# Side-chain changes in a minibinder against a bacterial 3-hydroxyacyl-ACP dehydratase

The target was a bacterial 3-hydroxyacyl-ACP dehydratase: MIAGITLPMAAEPLIPHRPPMRLVDTLVSVNDGCAVTESVFPRTTMMADGEGTIDEVAFIELIAQSYAAFKGYVDRMDGKPPGEGFLVGVRHLEIPGKAHSGDRLLTSIRTVAAFGGFAVVEGAVTRGDETLASGSLKVWLVDPNADGG

The starting design was a 79-residue minibinder: MVYRLAFTNPKGKKSATLEIEDKYIKIVLTDENGNERLVRELEVKEVDNEVVRKALKELKEVAREELGDDYKPSAAVVV

Here is the predicted structure of the unmutated complex.
């Protein structure tokens, strides 16, 4: 099942997102309810404008996909099939910085709460020591076994 | 897989959402009461970077027009 899965690893097998919409490259670390991912946007990314500036909507997506990668990793370690999750709200979002294609971005997430199928996730996107974005997202996790209809 | 990118007005009561599913691209406006209006619907042969970049540009124009110049990134509401 699980022996031989080491970090860092590519995010692709952990999440359903695919090009051009997959923004997370690598799951770097997982510790308890926390994870760090890495992304480098190519010049051709759909998120960049003509000057190579990354659209601010990408920061929300980076945090969301990083949580998905974390969840995919945990599910895989537990021998569970991939689940589905949906971003259902942004509680807070601050974007004090800008990203450009080629930047090495780290996205950190921490699960703050999980209840009734929902999770609250705090996240931040950094470049080196600079915080480019930070926020709190609400995610709804679909339980594939919750068909108690 | 359905991909969603969204913007809201500052109060977070209205939204403009880009939805991409398979080869279909939609832009939907949602008002304060949750009423949806389909602003754009397009079927493409292939969803690639250029198609999505153009769609994101259109979403932002819709957001500016319908949500105001101070629109901000948000999450799409999912059932």
């Amino acid at each position: 099942m699980i022996a031989g899965i080491t970090l860092p690893m590519a995010a692709e097998p952990l999440i359903p997102h695919r090009p051009p919409m997959r923004l997370v490259d690598t799951l770097v670390s997982v510790n308890d309810g926390c994870a760090v991912t890495e992304s480098v946007f190519p010049r051709t990314t759909m998120m960049a404008d003509g000057e190579g500036t990354i659209d601010e909507v990408a920061f929300i997506e980076l945090i969301a996909q990083s949580y998905a990668a974390f969840k995919g990793y945990v599910d895989r370690m537990d021998g569970k099939p991939p689940g589905e999750g949906f971003l259902v709200g942004v509680r807070h979002l601050e974007i004090p910085g800008k990203a450009h294609s080629g930047d090495r971005l780290l996205t950190s997430i921490r699960t703050v709460a999980a209840f009734g199928g929902f999770a609250v996730v705090e996240g931040a996107v950094t470049r080196g020591d600079e915080t480019l974005a930070s926020g709190s997202l609400k995610v709804w996790l679909v339980d594939p076994n919750a068909d108690g209809g | 897989m359905v991909y969603r990118l969204a913007f809201t007005n500052p109060k977070g009561k209205k939204s403009a959402t880009l939805e991409i599913e398979d080869k279909y691209i939609k832009i939907v406006l949602t008002d304060e009461n949750g009423n949806e209006r389909l602003v754009r619907e397009l079927e493409v042969k292939e969803v690639d970077n250029e198609v999505v970049r153009k769609a994101l540009k259109e979403l932002k124009e819709v957001a500016r027009e319908e949500l105001g110049d101070d629109y901000k990134p948000s999450a799409a509401v999912v059932v």

The site ran from two target loop segments, P16 to M21 and R43 to A48, across D55 and the helical residues E56, V57, I60 and E61, to a strand around L87 and G89. The binder met it with its N-terminus and first strand, one face of its first helix, and its C-terminal loop.

All structures and outcomes described here were computed, and none was measured at the bench. Each trial made one change to the baseline, meaning the best design up to that point.

## N49G

N49, in the binder's helix, lay against target T44 and hydrogen-bonded to the backbone of T44 and M46. Replacing it with glycine made the modelled interaction much weaker, and no reliable pose emerged. Glycine leaves no side chain to meet the target loop and tends to loosen helices, either of which could have contributed.

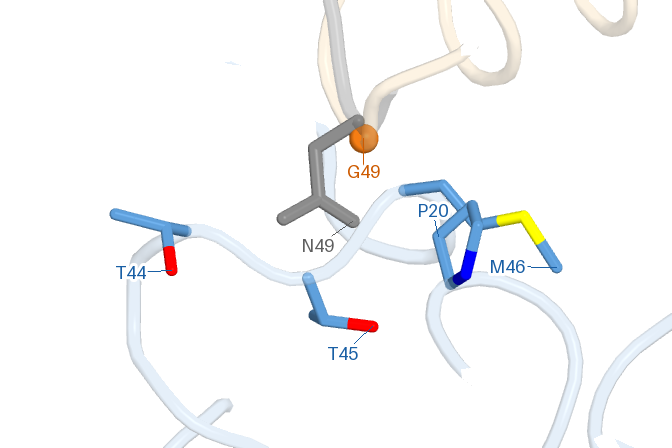
N49G beside target P20, T44, T45 and M46, with the old side chain in gray, the new one in orange and target residues in blue. Each close-up shows one of several predicted models, with close polar atoms joined by dashes; the text counts only contacts that most of the models share.

## S74V

Binder S74, in the C-terminal loop, only grazed target I60 and V90. With valine there, the modelled interaction weakened sharply and the binder could not be placed with confidence. Such faint contacts do not explain the loss, though a β-branched residue may have distorted the loop.

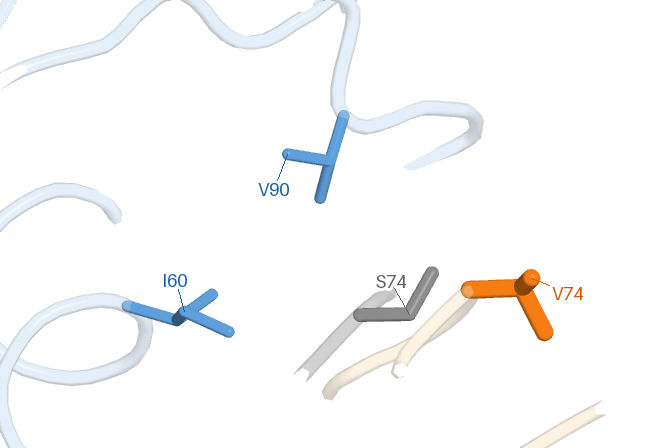
S74V with target I60 and V90.

## P73F

The neighbouring binder residue, P73, rested on E56, V57 and I60 of the target helix. Phenylalanine in its place gave a far weaker modelled interaction, without a dependable pose. Proline is compact and restrains the backbone, so the change probably added too much bulk, freed the loop, or both.

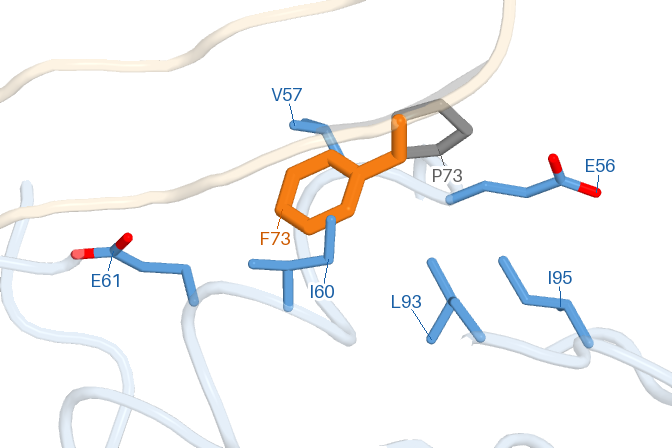
P73F laid onto the baseline pose, near target E56, V57, I60 and L93.

## R53L

From the binder's helix, R53 hydrogen-bonded to the backbone of target T44, T45 and A48 and leaned on M46. The modelled interaction became much weaker with leucine, and the docking was uncertain. Arginine can donate hydrogen bonds to several carbonyls at once, and a shorter, purely hydrocarbon side chain presumably left that loop without its partner.

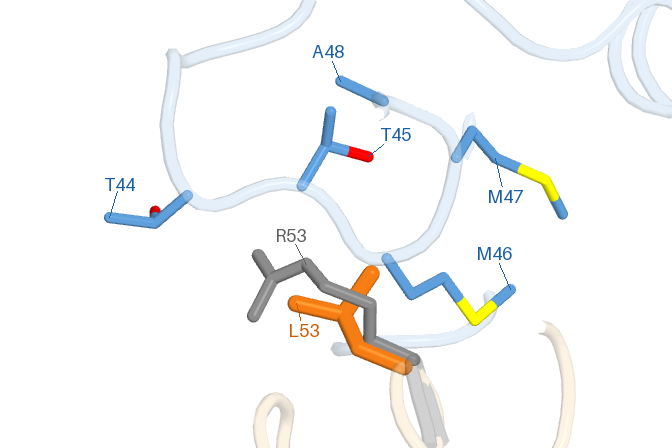
R53L and the target loop from T44 to A48.

## N49V

Valine was next to replace binder N49, with its packing on target T44 and its backbone hydrogen bonds to T44 and M46. The modelled interaction got stronger, and N49V entered the baseline.

V49 packed on target P20 and M46, while binder V47 lost its contact with P20. The asparagine's hydrogen bonds were evidently dispensable. Taken with the glycine result, this suggested that the position needed a side chain able to lie against the target loops.

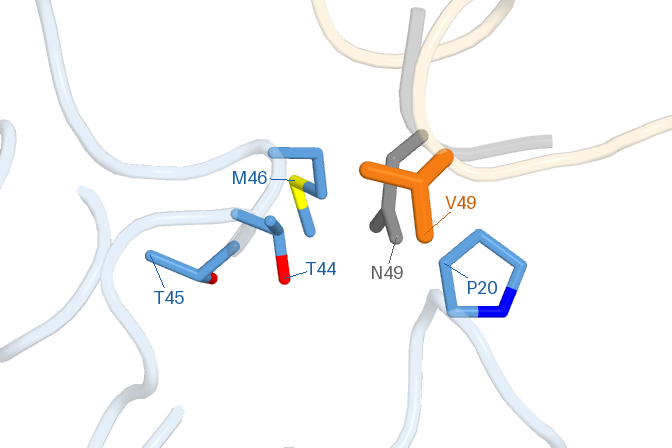
N49V among target P20, T44, T45 and M46.

## P73Y

Binder P73, seated on target E56, V57 and I60, was changed to tyrosine. A large weakening of the modelled interaction followed, and no trustworthy pose was found. Both aromatics had now behaved alike, which pointed to ring size or the loss of proline's rigidity more than to the hydroxyl.

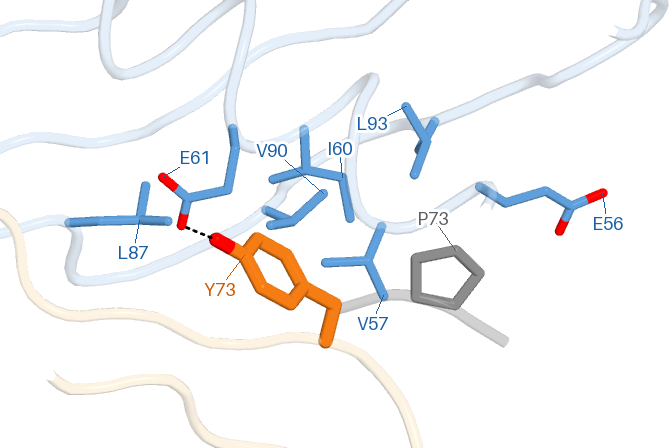
P73Y with nearby target residues, including E56, V57, I60 and L93.

## V79I

V79, the binder's last residue, had no consistent contact with the target. Lengthening it to isoleucine left the modelled interaction much weaker and the binder's position unresolved. The contacts offer no explanation for so large an effect from one methylene group.

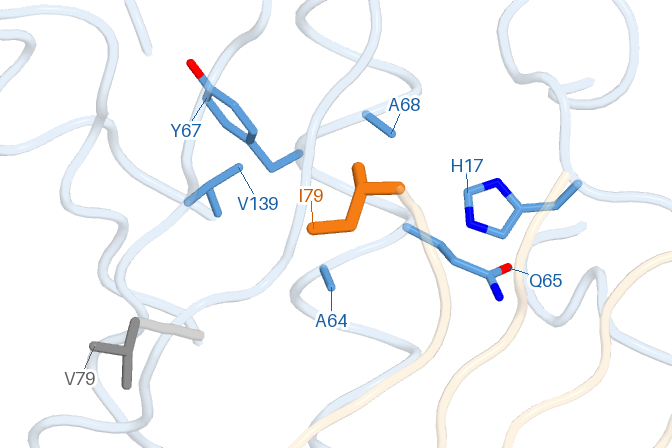
V79I laid onto the baseline pose, near target H17, A64, Q65, Y67, A68 and V139.

## L5Y

In the baseline, L5 on the binder's first strand packed against target M21, M47, V57 and E61. Tyrosine weakened the modelled interaction severely, leaving no credible pose. This largely hydrophobic patch probably lacked room for a long, rigid ring with a polar tip.

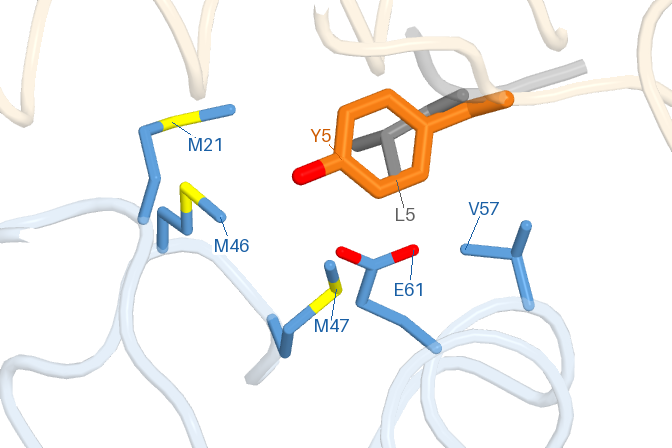
L5Y facing target M21, M46, M47, V57 and E61.

## M1L

The binder's N-terminal M1 lay across target P16 and H17. When it became leucine, the modelled interaction got weaker. L1 still touched P16 but no longer H17, suggesting that methionine's longer, unbranched chain was better able to span the two.

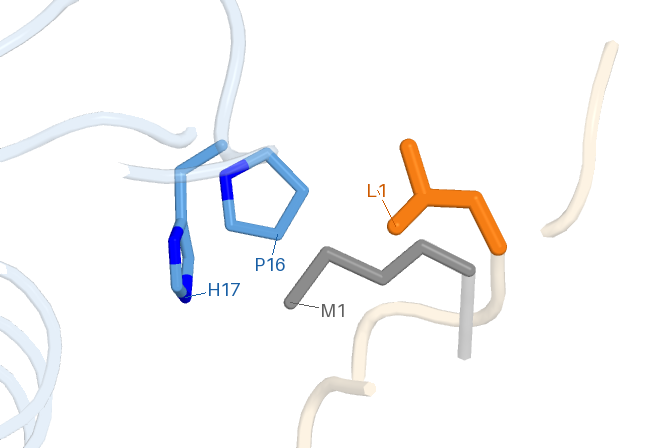
M1L next to target P16 and H17.

## Y3R

Y3, on the binder's first strand, packed on target H17 and M21 and hydrogen-bonded to the backbone of R18. Arginine here produced a much weaker modelled interaction, and the complex had no well-defined arrangement. The likely costs were losing the aromatic surface against M21 and bringing a positive charge into a partly nonpolar site.

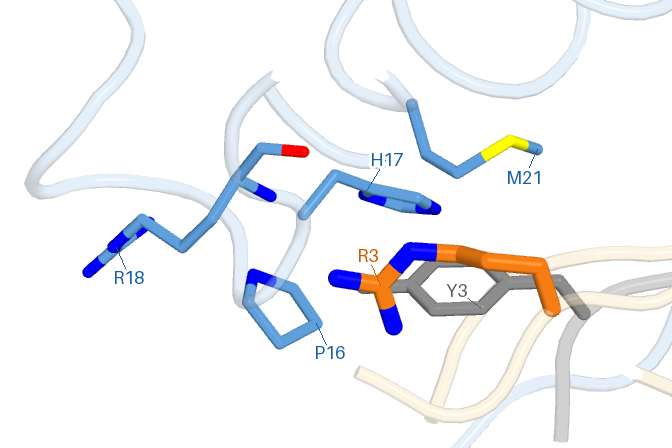
Y3R with target P16, H17, R18 and M21.

## V52A

Binder V52 pointed from the helix onto target P20 and M46. Trimming it to alanine made the modelled interaction much stronger, and V52A joined N49V in the baseline.

A52 kept both contacts, and its binder neighbours gained new ones: V49 with target T45, R53 with T44, and L56 with M46. Valine may have been holding the helix slightly off the surface, so that a smaller residue let the whole face settle. Alanine's greater preference for helices could also have helped.

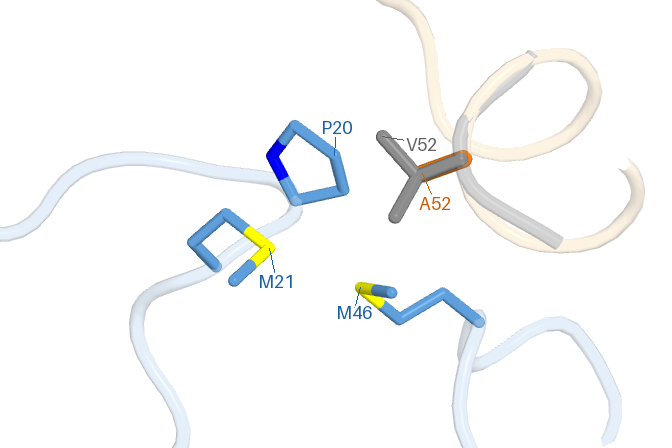
V52A against target P20, M21 and M46.

## V49Q

Binder V49, now touching target P20, T45 and M46, was changed to glutamine. The result was a stronger modelled interaction, and Q49 was carried forward alongside A52.

Q49 still packed on P20 and T45, and it hydrogen-bonded to the backbone of M46. Binder V47 regained P20, while R53 gave up its packing on T44. Glutamine seemed to combine what its predecessors offered separately: valine's packing on P20 and a backbone hydrogen bond like asparagine's.

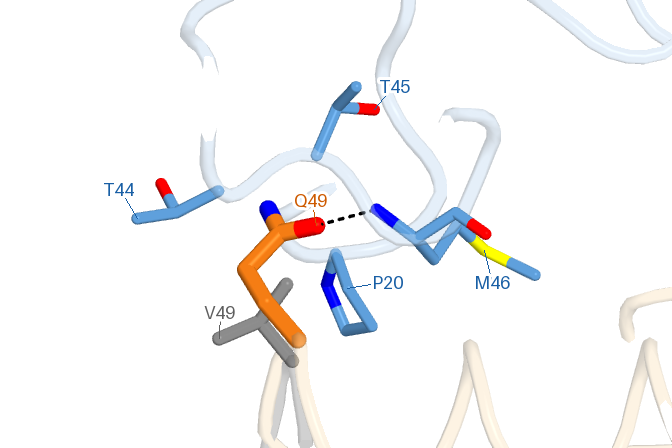
V49Q beside target P20, T44, T45 and M46.

## L5I

Binder L5, in contact with target M21, M47, V57 and E61, was swapped for its isomer, isoleucine. This weakened the modelled interaction. I5 held on to M21 and V57 but fell short of M47 and E61, probably because it branches closer to the backbone. Together with tyrosine, it implied that the patch selected for shape as well as hydrophobicity.

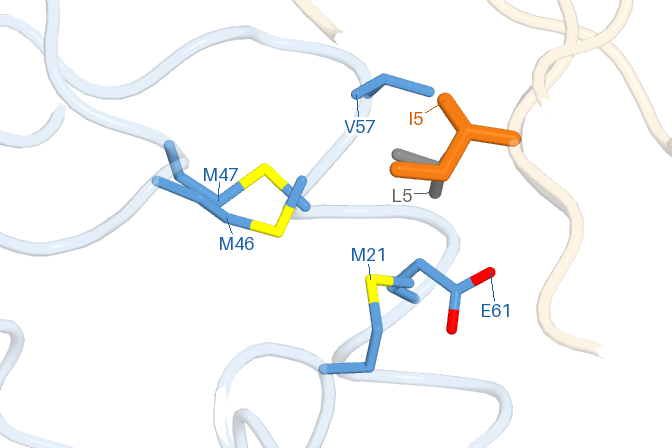
L5I with target M21, M46, M47, V57 and E61.

## F7R

Further along the same binder strand, F7 packed on target V57. The modelled interaction was far weaker once it became arginine. R7 formed a salt bridge with target D55, but the V57 contact disappeared, and binder A75 lost touch with G89. Binder K60 already paired with D55, so another charge there probably could not repay the lost nonpolar packing.

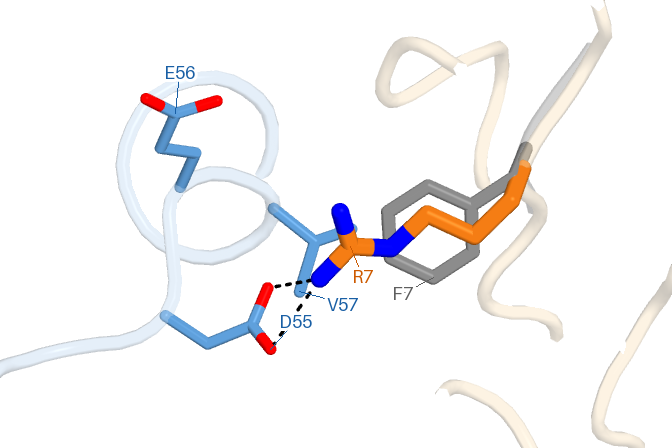
F7R near target D55, E56 and V57.

## V78I

V78, in the binder's C-terminal loop, had touched target F86 in the starting design but made no steady contact in the baseline. With isoleucine, the modelled interaction was essentially unchanged, so valine stayed. I78 did reach F86, but this contact at the edge of the interface apparently added little.

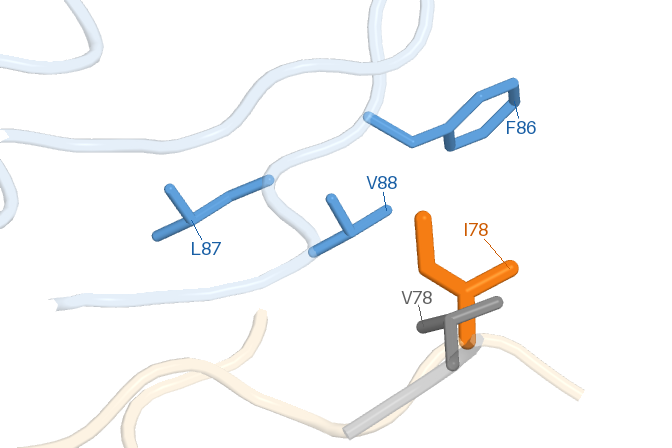
V78I alongside target F86, L87 and V88.

## A52F

Binder A52, nestled against target P20 and M46, was changed to phenylalanine. The modelled interaction weakened greatly, and no convincing pose remained. Alanine, valine and phenylalanine thus ranked in order of size, smallest best, as expected if a bulky group here wedged the helix away from the target.

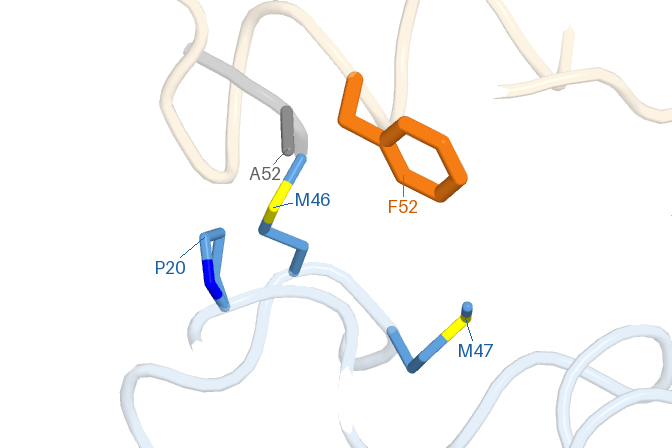
A52F facing target P20, M46 and M47.

## Y3F

Binder Y3, which packed on target H17 and M21 and hydrogen-bonded to the R18 backbone, lost its hydroxyl in a change to phenylalanine. The strength of the modelled interaction stayed about the same, and the baseline kept tyrosine.

F3 gave up H17 and R18 and packed on M21, M46 and E61. Binder I20 also gained contact with M21, while L5 lost it. The new packing may have offset the missing hydrogen bond. Set against arginine, this suggested that the ring mattered more than the hydroxyl.

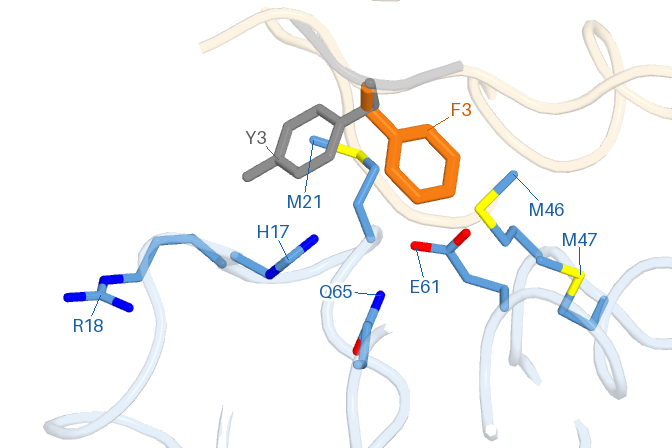
Y3F with surrounding target residues, including H17, R18, M21, M46 and E61.

## The final design

The best design overall carried N49Q, reached by way of valine, and V52A: MVYRLAFTNPKGKKSATLEIEDKYIKIVLTDENGNERLVRELEVKEVDQEVARKALKELKEVAREELGDDYKPSAAVVV

Its modelled interaction was much stronger than that of the starting design, and its interface was predicted with confidence.

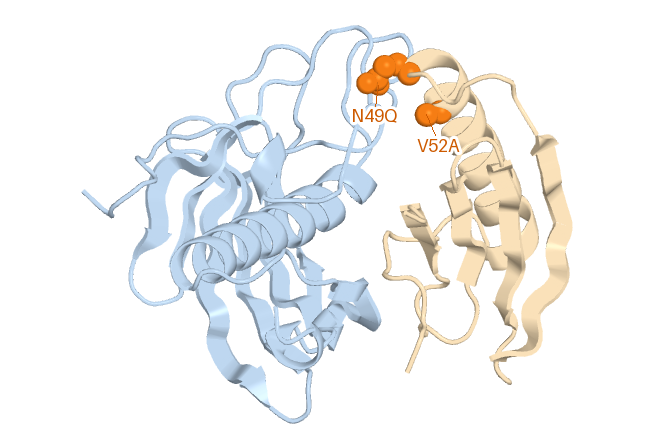
The whole final complex, with the target in pale blue, the binder in pale orange and the side chains that differ from the start as orange spheres.

## What this target wants from a binder

The predictions favored a binder helix lying close against target P20 and the T44 to A48 loop. That meant a small residue at binder position 52, with alanine the best tried, and arginine at 53 to hydrogen-bond to the loop's backbone. At 49 they favored glutamine, which could both pack and hydrogen-bond. Binder L56 on target M47 and the K60 salt bridge with D55 completed this face, though neither was varied.

On the binder's N-terminal segment, the predictions favored methionine at 1 across target P16 and H17, an aromatic ring at 3 against M21, leucine at 5 among M21, M47 and V57, and phenylalanine at 7 over V57. In the C-terminal loop, they favored keeping P73 on the target helix, along with S74 and V79, although the reasons for those two remained unclear.

The changes to avoid, by these predictions, were large rings at binder positions 5, 52 and 73, arginine in place of the aromatics at 3 and 7, glycine at 49 and leucine at 53. An added contact or salt bridge was not enough by itself, and the largest predicted gain came from making a side chain smaller.